Engineer: The target is a carrier domain-containing protein from Burkholderia.

Target sequence: MGQNSSRVGAAVPLPVPETDNSVAPRTETVIAEIWREVLEVPEVRAQDNFFDLGGHSILLSVVGEHIARRLGKSVALLDMFSHPTVRALARHVDQIPEESADDHAG

Starting minibinder sequence: MSESERERLRRFYLDLLRNIEKHRRELEEEYREARRSEEPDEELLERLRRILRQLDEIMEEVRERIRRIDQ

Predicted complex (target, then binder):
Amino acid sequence: MGQNSSRVGAAVPLPVPETDNSVAPRTETVIAEIWREVLEVPEVRAQDNFFDLGGHSILLSVVGEHIARRLGKSVALLDMFSHPTVRALARHVDQIPEESADDHAG
Amino acid sequence: MSESERERLRRFYLDLLRNIEKHRRELEEEYREARRSEEPDEELLERLRRILRQLDEIMEEVRERIRRIDQ
Repeated sequence: MGQNSSRVGAAVPLPVPETDNSVAPRTETVIAEIWREVLEVPEVRAQDNFFDLGGHSILLSVVGEHIARRLGKSVALLDMFSHPTVRALARHVDQIPEESADDHAG
Repeated sequence: MSESERERLRRFYLDLLRNIEKHRRELEEEYREARRSEEPDEELLERLRRILRQLDEIMEEVRERIRRIDQ
């Protein structure tokens, strides 16, 4: 994926909001909440590493279950090790298709 | 892939492998402690065994990725 010399394709800054004025939680926020609950720590920040906060592999399995329940996405154990911060995991989770595979008509 | 990108990817996977190995060792110690309990928790023991097997599987996957980089 080499560097690219042109900077085209500016992203639209705001995603489409929900119809009732509520905004779906950002994946980062949900993951931070899950980690706070699972690790029983007072704060979890986007750059915090799960294992530095006292996380263990058993707790990663529990985190995966919470992510599936709250975000509808199945995250493999290897991927959670590969993305050990809240921000990195959130970016990865955002790239996972939801289970309702409607866009496989591709 | 450039040599610079290859080097960064190799370092990433080696660090990842090291991290998984460290946590596998810690989990193995927890397993040994749970087995030595006067009243062992069988559900915990089964969960620990399952996760140890999963860690072994992903360590092999990471080793395979490192081998591909070295080709």

Analyst: All the structures and binding outcomes here are computational predictions, and none has been measured.

Engineer: The first step puts aspartate in place of Asn19, on the binder's first helix. What happens?

Analyst: Computed binding goes down sharply, so the starting design remains the baseline. Asn19 grazes the target's Phe51 and Phe81, and with aspartate the binder cannot be placed reliably. The two side chains are similar in shape, so the likely problem is a negative charge beside aromatic rings that cannot compensate for it.

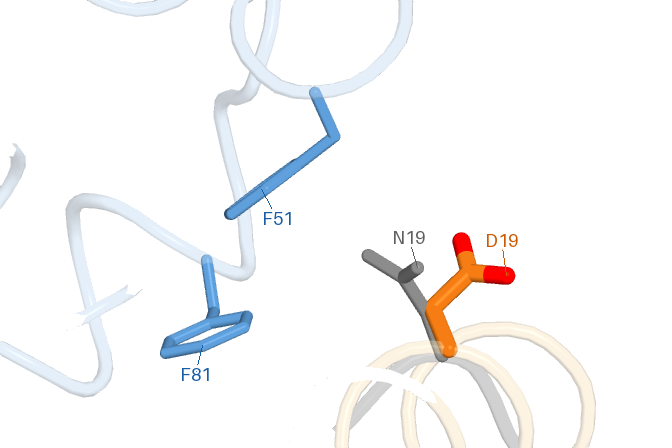
Aspartate in place of Asn19, overlaid on the earlier pose near the target's Phe51 and Phe81, with the old side chain gray, the new one orange and target residues blue. The close-ups each come from a single predicted structure, whose polar contacts are dashed; some don't hold up in repeat predictions, and the text doesn't count them.

Engineer: What about threonine in place of Leu16, one turn back along that helix?

Analyst: That is a far poorer predicted binder, and the leucine stays. Leu16 rests against the target's Phe81, whereas the variant has no dependable bound arrangement. Threonine is shorter and partly polar, so it probably cannot cover the ring as leucine does.

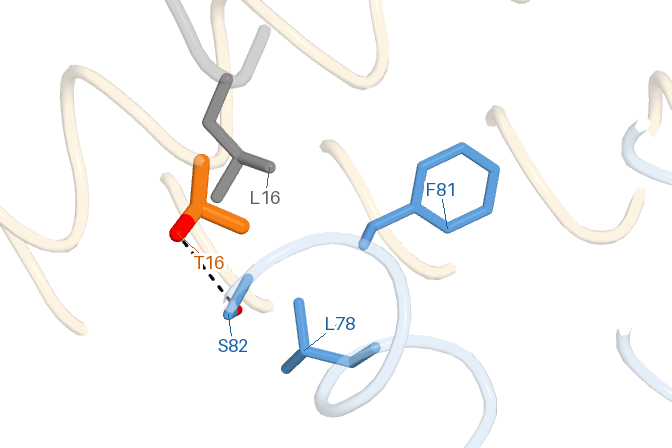
Threonine in place of Leu16, with the target's Leu78, Phe81 and Ser82.

Engineer: On the binder's second helix, how does methionine in place of Gln54 fare?

Analyst: It is predicted to diminish binding and is not kept. Gln54 only brushes the target's Leu77. A hydrophobic side chain might seem a good match for that leucine, but the modelled complex becomes uncertain, and the contacts do not reveal why.

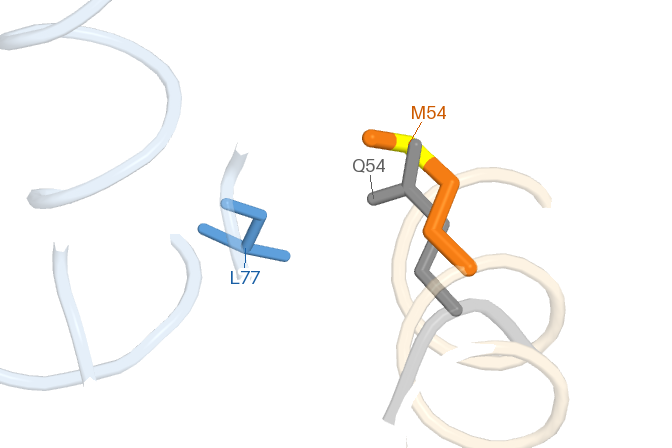
Methionine in place of Gln54, with the target's Leu77.

Engineer: And histidine in place of Leu55, next door?

Analyst: Predicted binding is greatly improved, and this becomes the baseline. Leu55 lies against the target's Ser57 and Phe81. Histidine keeps the Phe81 contact, reaches the target's Leu77 and forms a hydrogen bond to Ser57. It plausibly suits this mixed site because its flat ring can lie against hydrophobic neighbours while a ring nitrogen gives the serine a polar partner, which leucine cannot do.

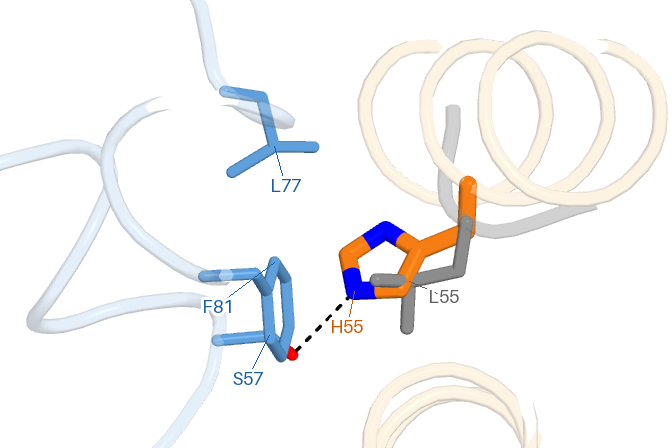
Histidine in place of Leu55, with the target's Ser57, Leu77 and Phe81.

Engineer: With His55 in the binder, what does aspartate in place of Phe12 do?

Analyst: The variant is predicted to bind much more weakly, so the baseline stands. Phe12, on the first helix, leans on the target's Ser82, and aspartate makes no lasting contact with the target. Although aspartate can hydrogen-bond to serine in principle, here it seems too short to replace the ring's broad surface.

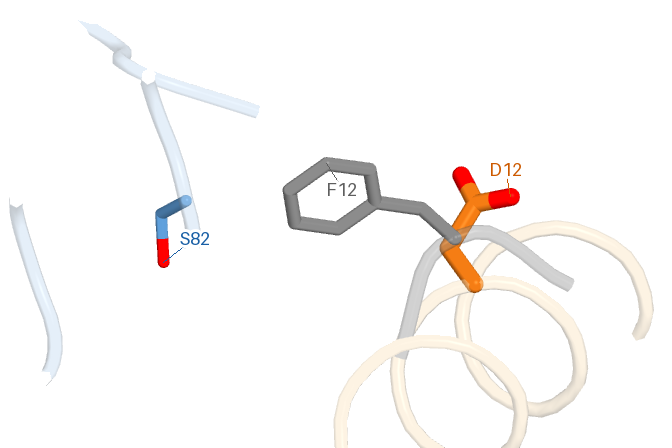
Aspartate in place of Phe12, with the target's Ser82.

Engineer: Farther along the first helix, what comes of alanine in place of Glu30?

Analyst: Computed binding goes down, and the mutation is dropped. The glutamate makes a glancing contact with the target's Ile58, which alanine loses. The carbon stem of a long polar side chain can shelter a hydrophobic residue, so even that light touch may be useful.

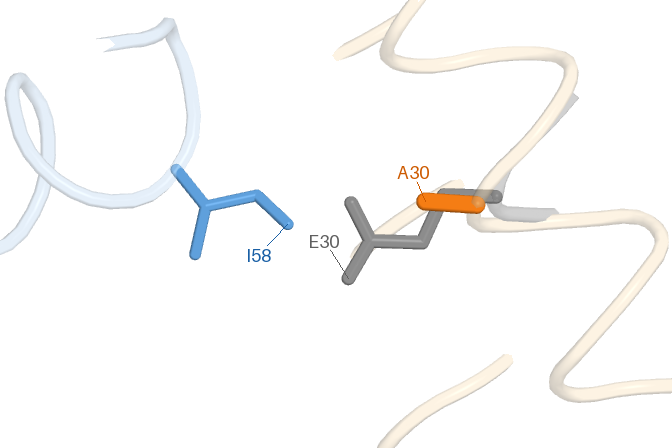
Alanine in place of Glu30, with the target's Ile58.

Engineer: How about alanine in place of Leu16?

Analyst: Predicted binding is heavily reduced, so Leu16 stays again. In this baseline it nestles against both Leu78 and Phe81 of the target, and with alanine no convincing complex emerges. Alanine favors helices and has no polar side-chain group, so taken with the threonine result, this points to lost hydrophobic bulk as the shared problem.

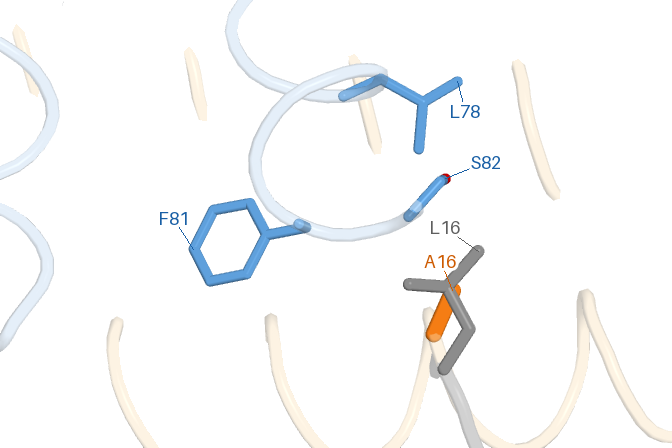
Alanine in place of Leu16, with the target's Leu78, Phe81 and Ser82.

Engineer: Back on the second helix, what is the effect of asparagine in place of Glu61?

Analyst: It gives a poorer predicted binder and is set aside. Both side chains sit against the target's Leu78, so the contacts do not account for the difference. Asparagine's weaker preference for helices, or the loss of charge, could contribute.

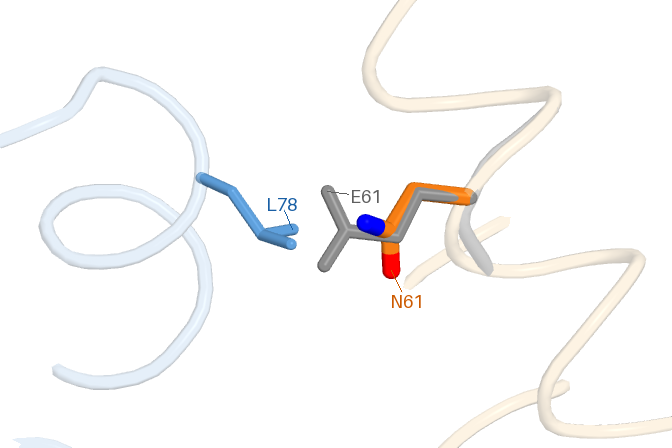
Asparagine in place of Glu61, with the target's Leu78 and the old binder overlaid on the new pose.

Engineer: What about leucine in place of Ile51, also on the binder's second helix?

Analyst: This is predicted to boost binding, and Leu51 joins His55 in the baseline. Going into this step, the isoleucine only skims the target's Ser61, while leucine settles against the target's Ile58. The two are the same size, but leucine branches farther from the backbone, which probably puts its methyl groups within better reach of that hydrophobic partner.

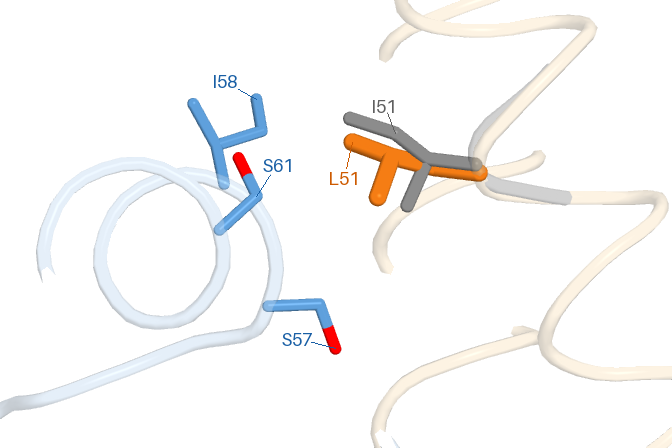
Leucine in place of Ile51, with the target's Ser57, Ile58 and Ser61.

Engineer: And leucine in place of Phe12?

Analyst: The design is predicted to bind more weakly, so the phenylalanine is retained. Like aspartate, leucine fails to hold the contact with the target's Ser82. The penalty is milder, though against a different baseline. Hydrophobic character alone appears insufficient here, and the ring's reach or shape probably matters.

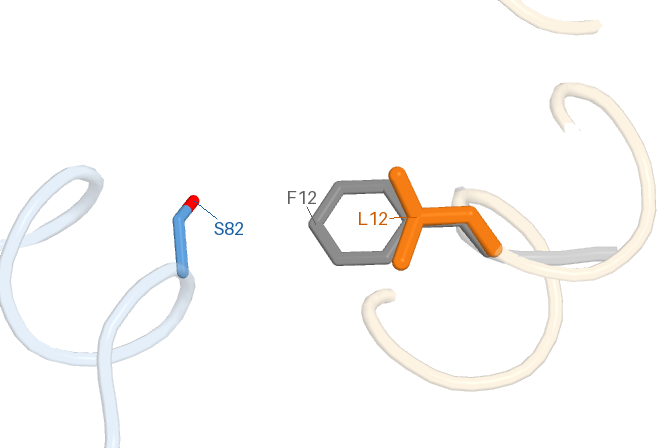
Leucine in place of Phe12, with the target's Ser82.

Engineer: In the middle of the first helix, how does phenylalanine in place of His23 compare?

Analyst: Predicted binding is essentially unchanged, and so the baseline keeps His23. Either ring lies against the target's Phe51, Phe81 and the loop residue His56. A more hydrophobic ring finds no new partners, which suggests that this contact does not depend on histidine's nitrogens.

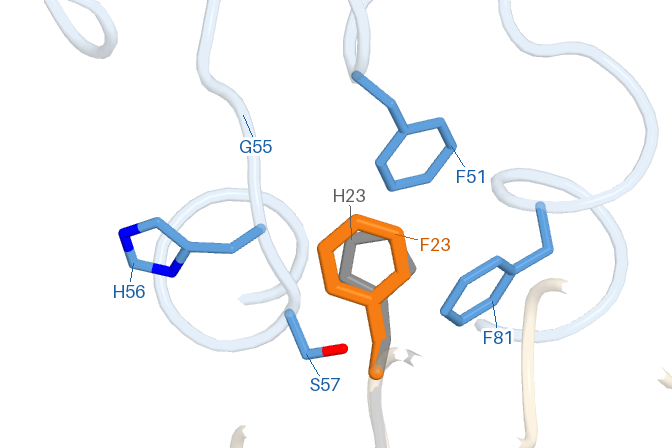
Phenylalanine in place of His23, with the target's Phe51, His56, Ser57 and Phe81 and the old binder overlaid on the new pose.

Engineer: This step has two mutations on the first helix, methionine in place of Ile20 and valine in place of Leu27. What is the result?

Analyst: Computed binding goes down steeply, and neither is adopted. Met20 still meets the target's Phe81, as Ile20 does. Leu27 covers the target's Ser57 and Ile58, but the shorter valine just grazes Ser57. Elsewhere, the binder's Glu30 closes in on the target's Ile58, while the binder's own Ile58 and Val62 lose hold of the target's Phe81 and Leu78, respectively. The binder may be shifting on the surface, but the loss cannot be pinned on either mutation alone.

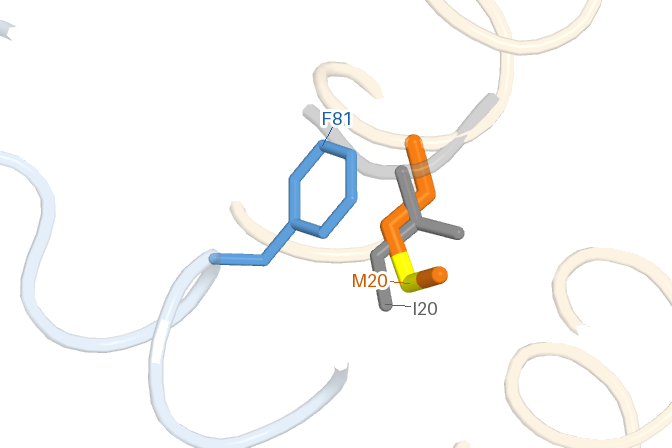
Methionine in place of Ile20, with the target's Phe81 and the old binder overlaid on the new pose.

Engineer: At the same positions, what about leucine in place of Ile20 with glutamine in place of Leu27?

Analyst: That pair also makes a much poorer predicted binder and is discarded. The original residues contact the target's Phe81, Ser57 and Ile58, but the variant's position is too uncertain to read contacts from. Glutamine would bring a polar amide to a hydrophobic spot, and leucine could alter the fit against Phe81. Either or both might be responsible.

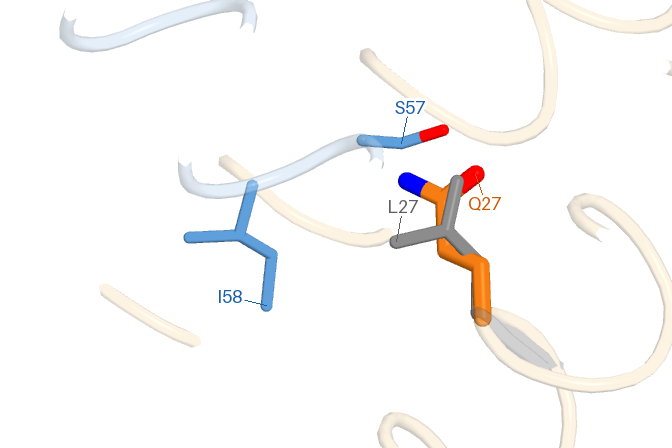
Glutamine in place of Leu27, overlaid on the earlier pose with the target's Ser57 and Ile58.

Engineer: What does lysine in place of Glu30 do?

Analyst: Computed binding holds about level, and Glu30 remains. Lysine makes fuller contact with the target's Ile58 than glutamate does, to no clear benefit. Since reversing the charge is tolerated and trimming to alanine is costly, length seems to count for more than charge here.

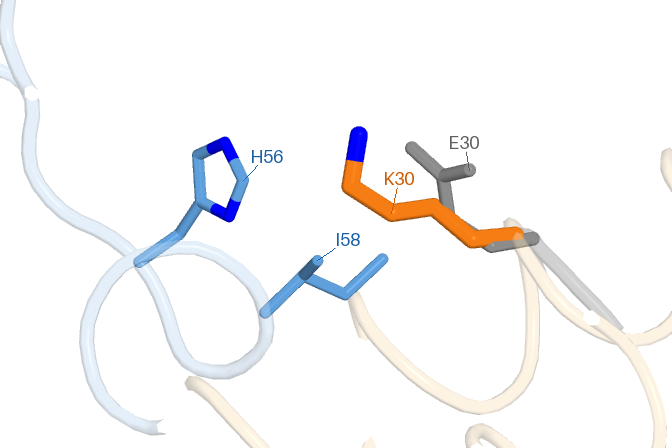
Lysine in place of Glu30, with the target's His56 and Ile58.

Engineer: How does asparagine in place of His23 fare alongside phenylalanine in place of Leu44, on the second helix?

Analyst: The variant is predicted to bind more tightly, and both mutations enter the baseline. Asn23 gives up histidine's contact with the target's His56 but keeps Phe51 and Phe81, and it hydrogen-bonds to both the backbone and the side chain of the target's Ser57. Phe44 lightly touches the target's Ile58, where Leu44 has no consistent contact. The binder's Glu30 also gains contact with that isoleucine, and its Leu51 takes up contact with Ser57 as its Leu27 lets go.

An amide can both donate and accept hydrogen bonds, which makes Asn23 an appealing explanation. However, neither mutation appears on its own, so the gain belongs to the pair.

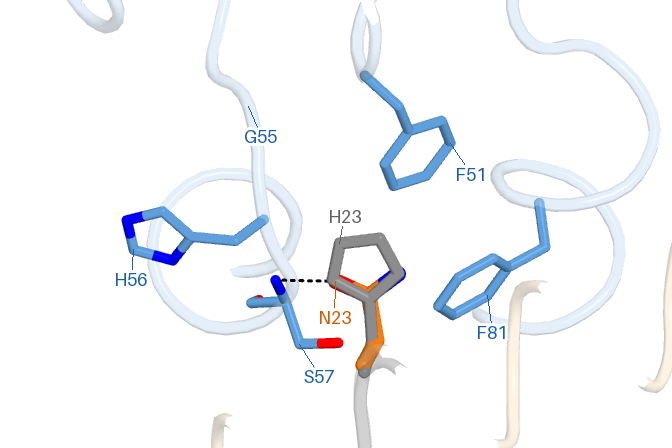
Asparagine in place of His23, with the target's Phe51, His56, Ser57 and Phe81.

Engineer: What about valine in place of Ile58, on the binder's second helix?

Analyst: Predicted binding is much the same, so the isoleucine stays. It touches the target's Leu77, Leu78 and Phe81. Valine, one carbon smaller, keeps both leucines and loses Phe81, while the binder's His55 regains contact with Leu77. That may offset the loss, and other binder residues still cover Phe81.

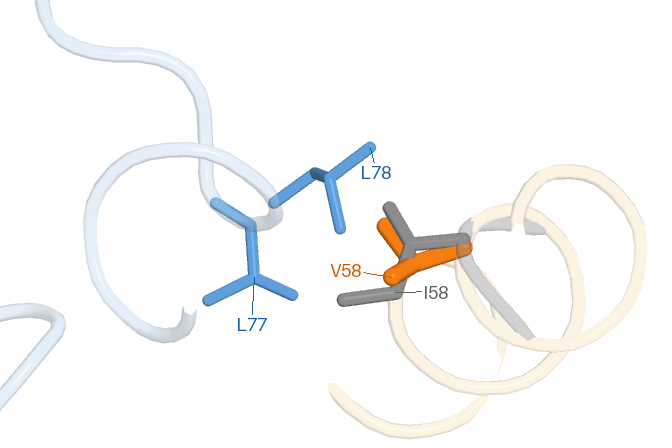
Valine in place of the binder's Ile58, with the target's Leu77 and Leu78 and the old binder overlaid on the new pose.

Engineer: And alanine in place of Arg36, near the end of the first helix?

Analyst: Computed binding shows no real change, and the baseline is left as it is. Neither side chain has a persistent contact with the target, which fits a position outside the interface.

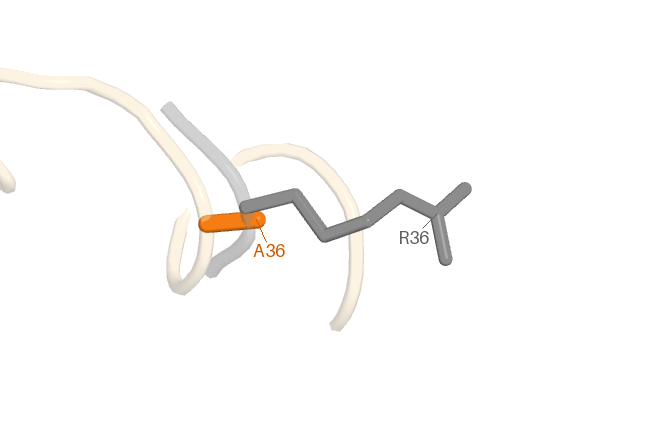
Alanine in place of Arg36, with no target residue close enough to be drawn.

Engineer: Which design comes out best overall?

Analyst: The one combining His55, Leu51, Asn23 and Phe44. It is predicted to bind far more tightly than the starting design, and its interface is modelled with confidence.

Its sequence is: MSESERERLRRFYLDLLRNIEKNRRELEEEYREARRSEEPDEEFLERLRRLLRQHDEIMEEVRERIRRIDQ

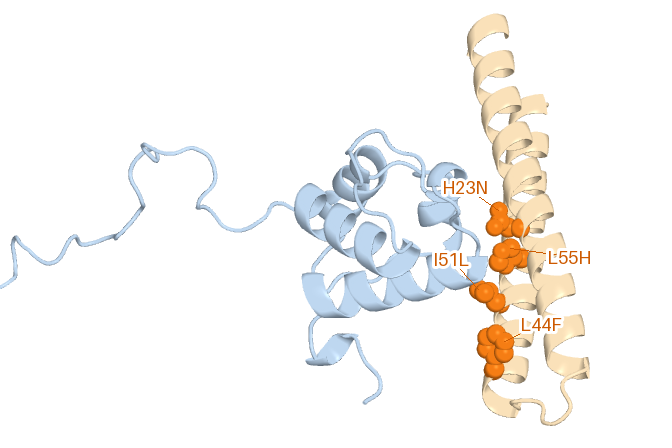
The whole final complex, with the target pale blue, the binder pale orange and the side chains that differ from the start as orange spheres.

Engineer: So what does this target want from a binder?

Analyst: The predictions favor hydrophobic cover over two areas, with polar partners for the target's Ser57. The first area, the target's Leu77, Leu78 and Phe81, is met by the binder's Leu16, Ile20, Ile58 and Val62, with its Phe12 reaching the target's Ser82. Position 16 appears to need hydrophobic bulk and position 12 a large ring, while position 58 tolerates valine.

The second area, the target's Ile58, is covered by the binder's Leu27, Leu48 and Leu51, with a long side chain of either charge at position 30. For the target's Ser57, the predictions favor hydrogen bonds from the binder's His55 and Asn23, the latter supported only together with Phe44. The binder's Arg47 also forms a modelled salt bridge with the target's Glu65, though no step probes it.

In the binder, the predictions argue against aspartate at 19, smaller side chains at 12, 16 or 30, methionine at 54, asparagine at 61, and either of the paired replacements of Ile20 and Leu27.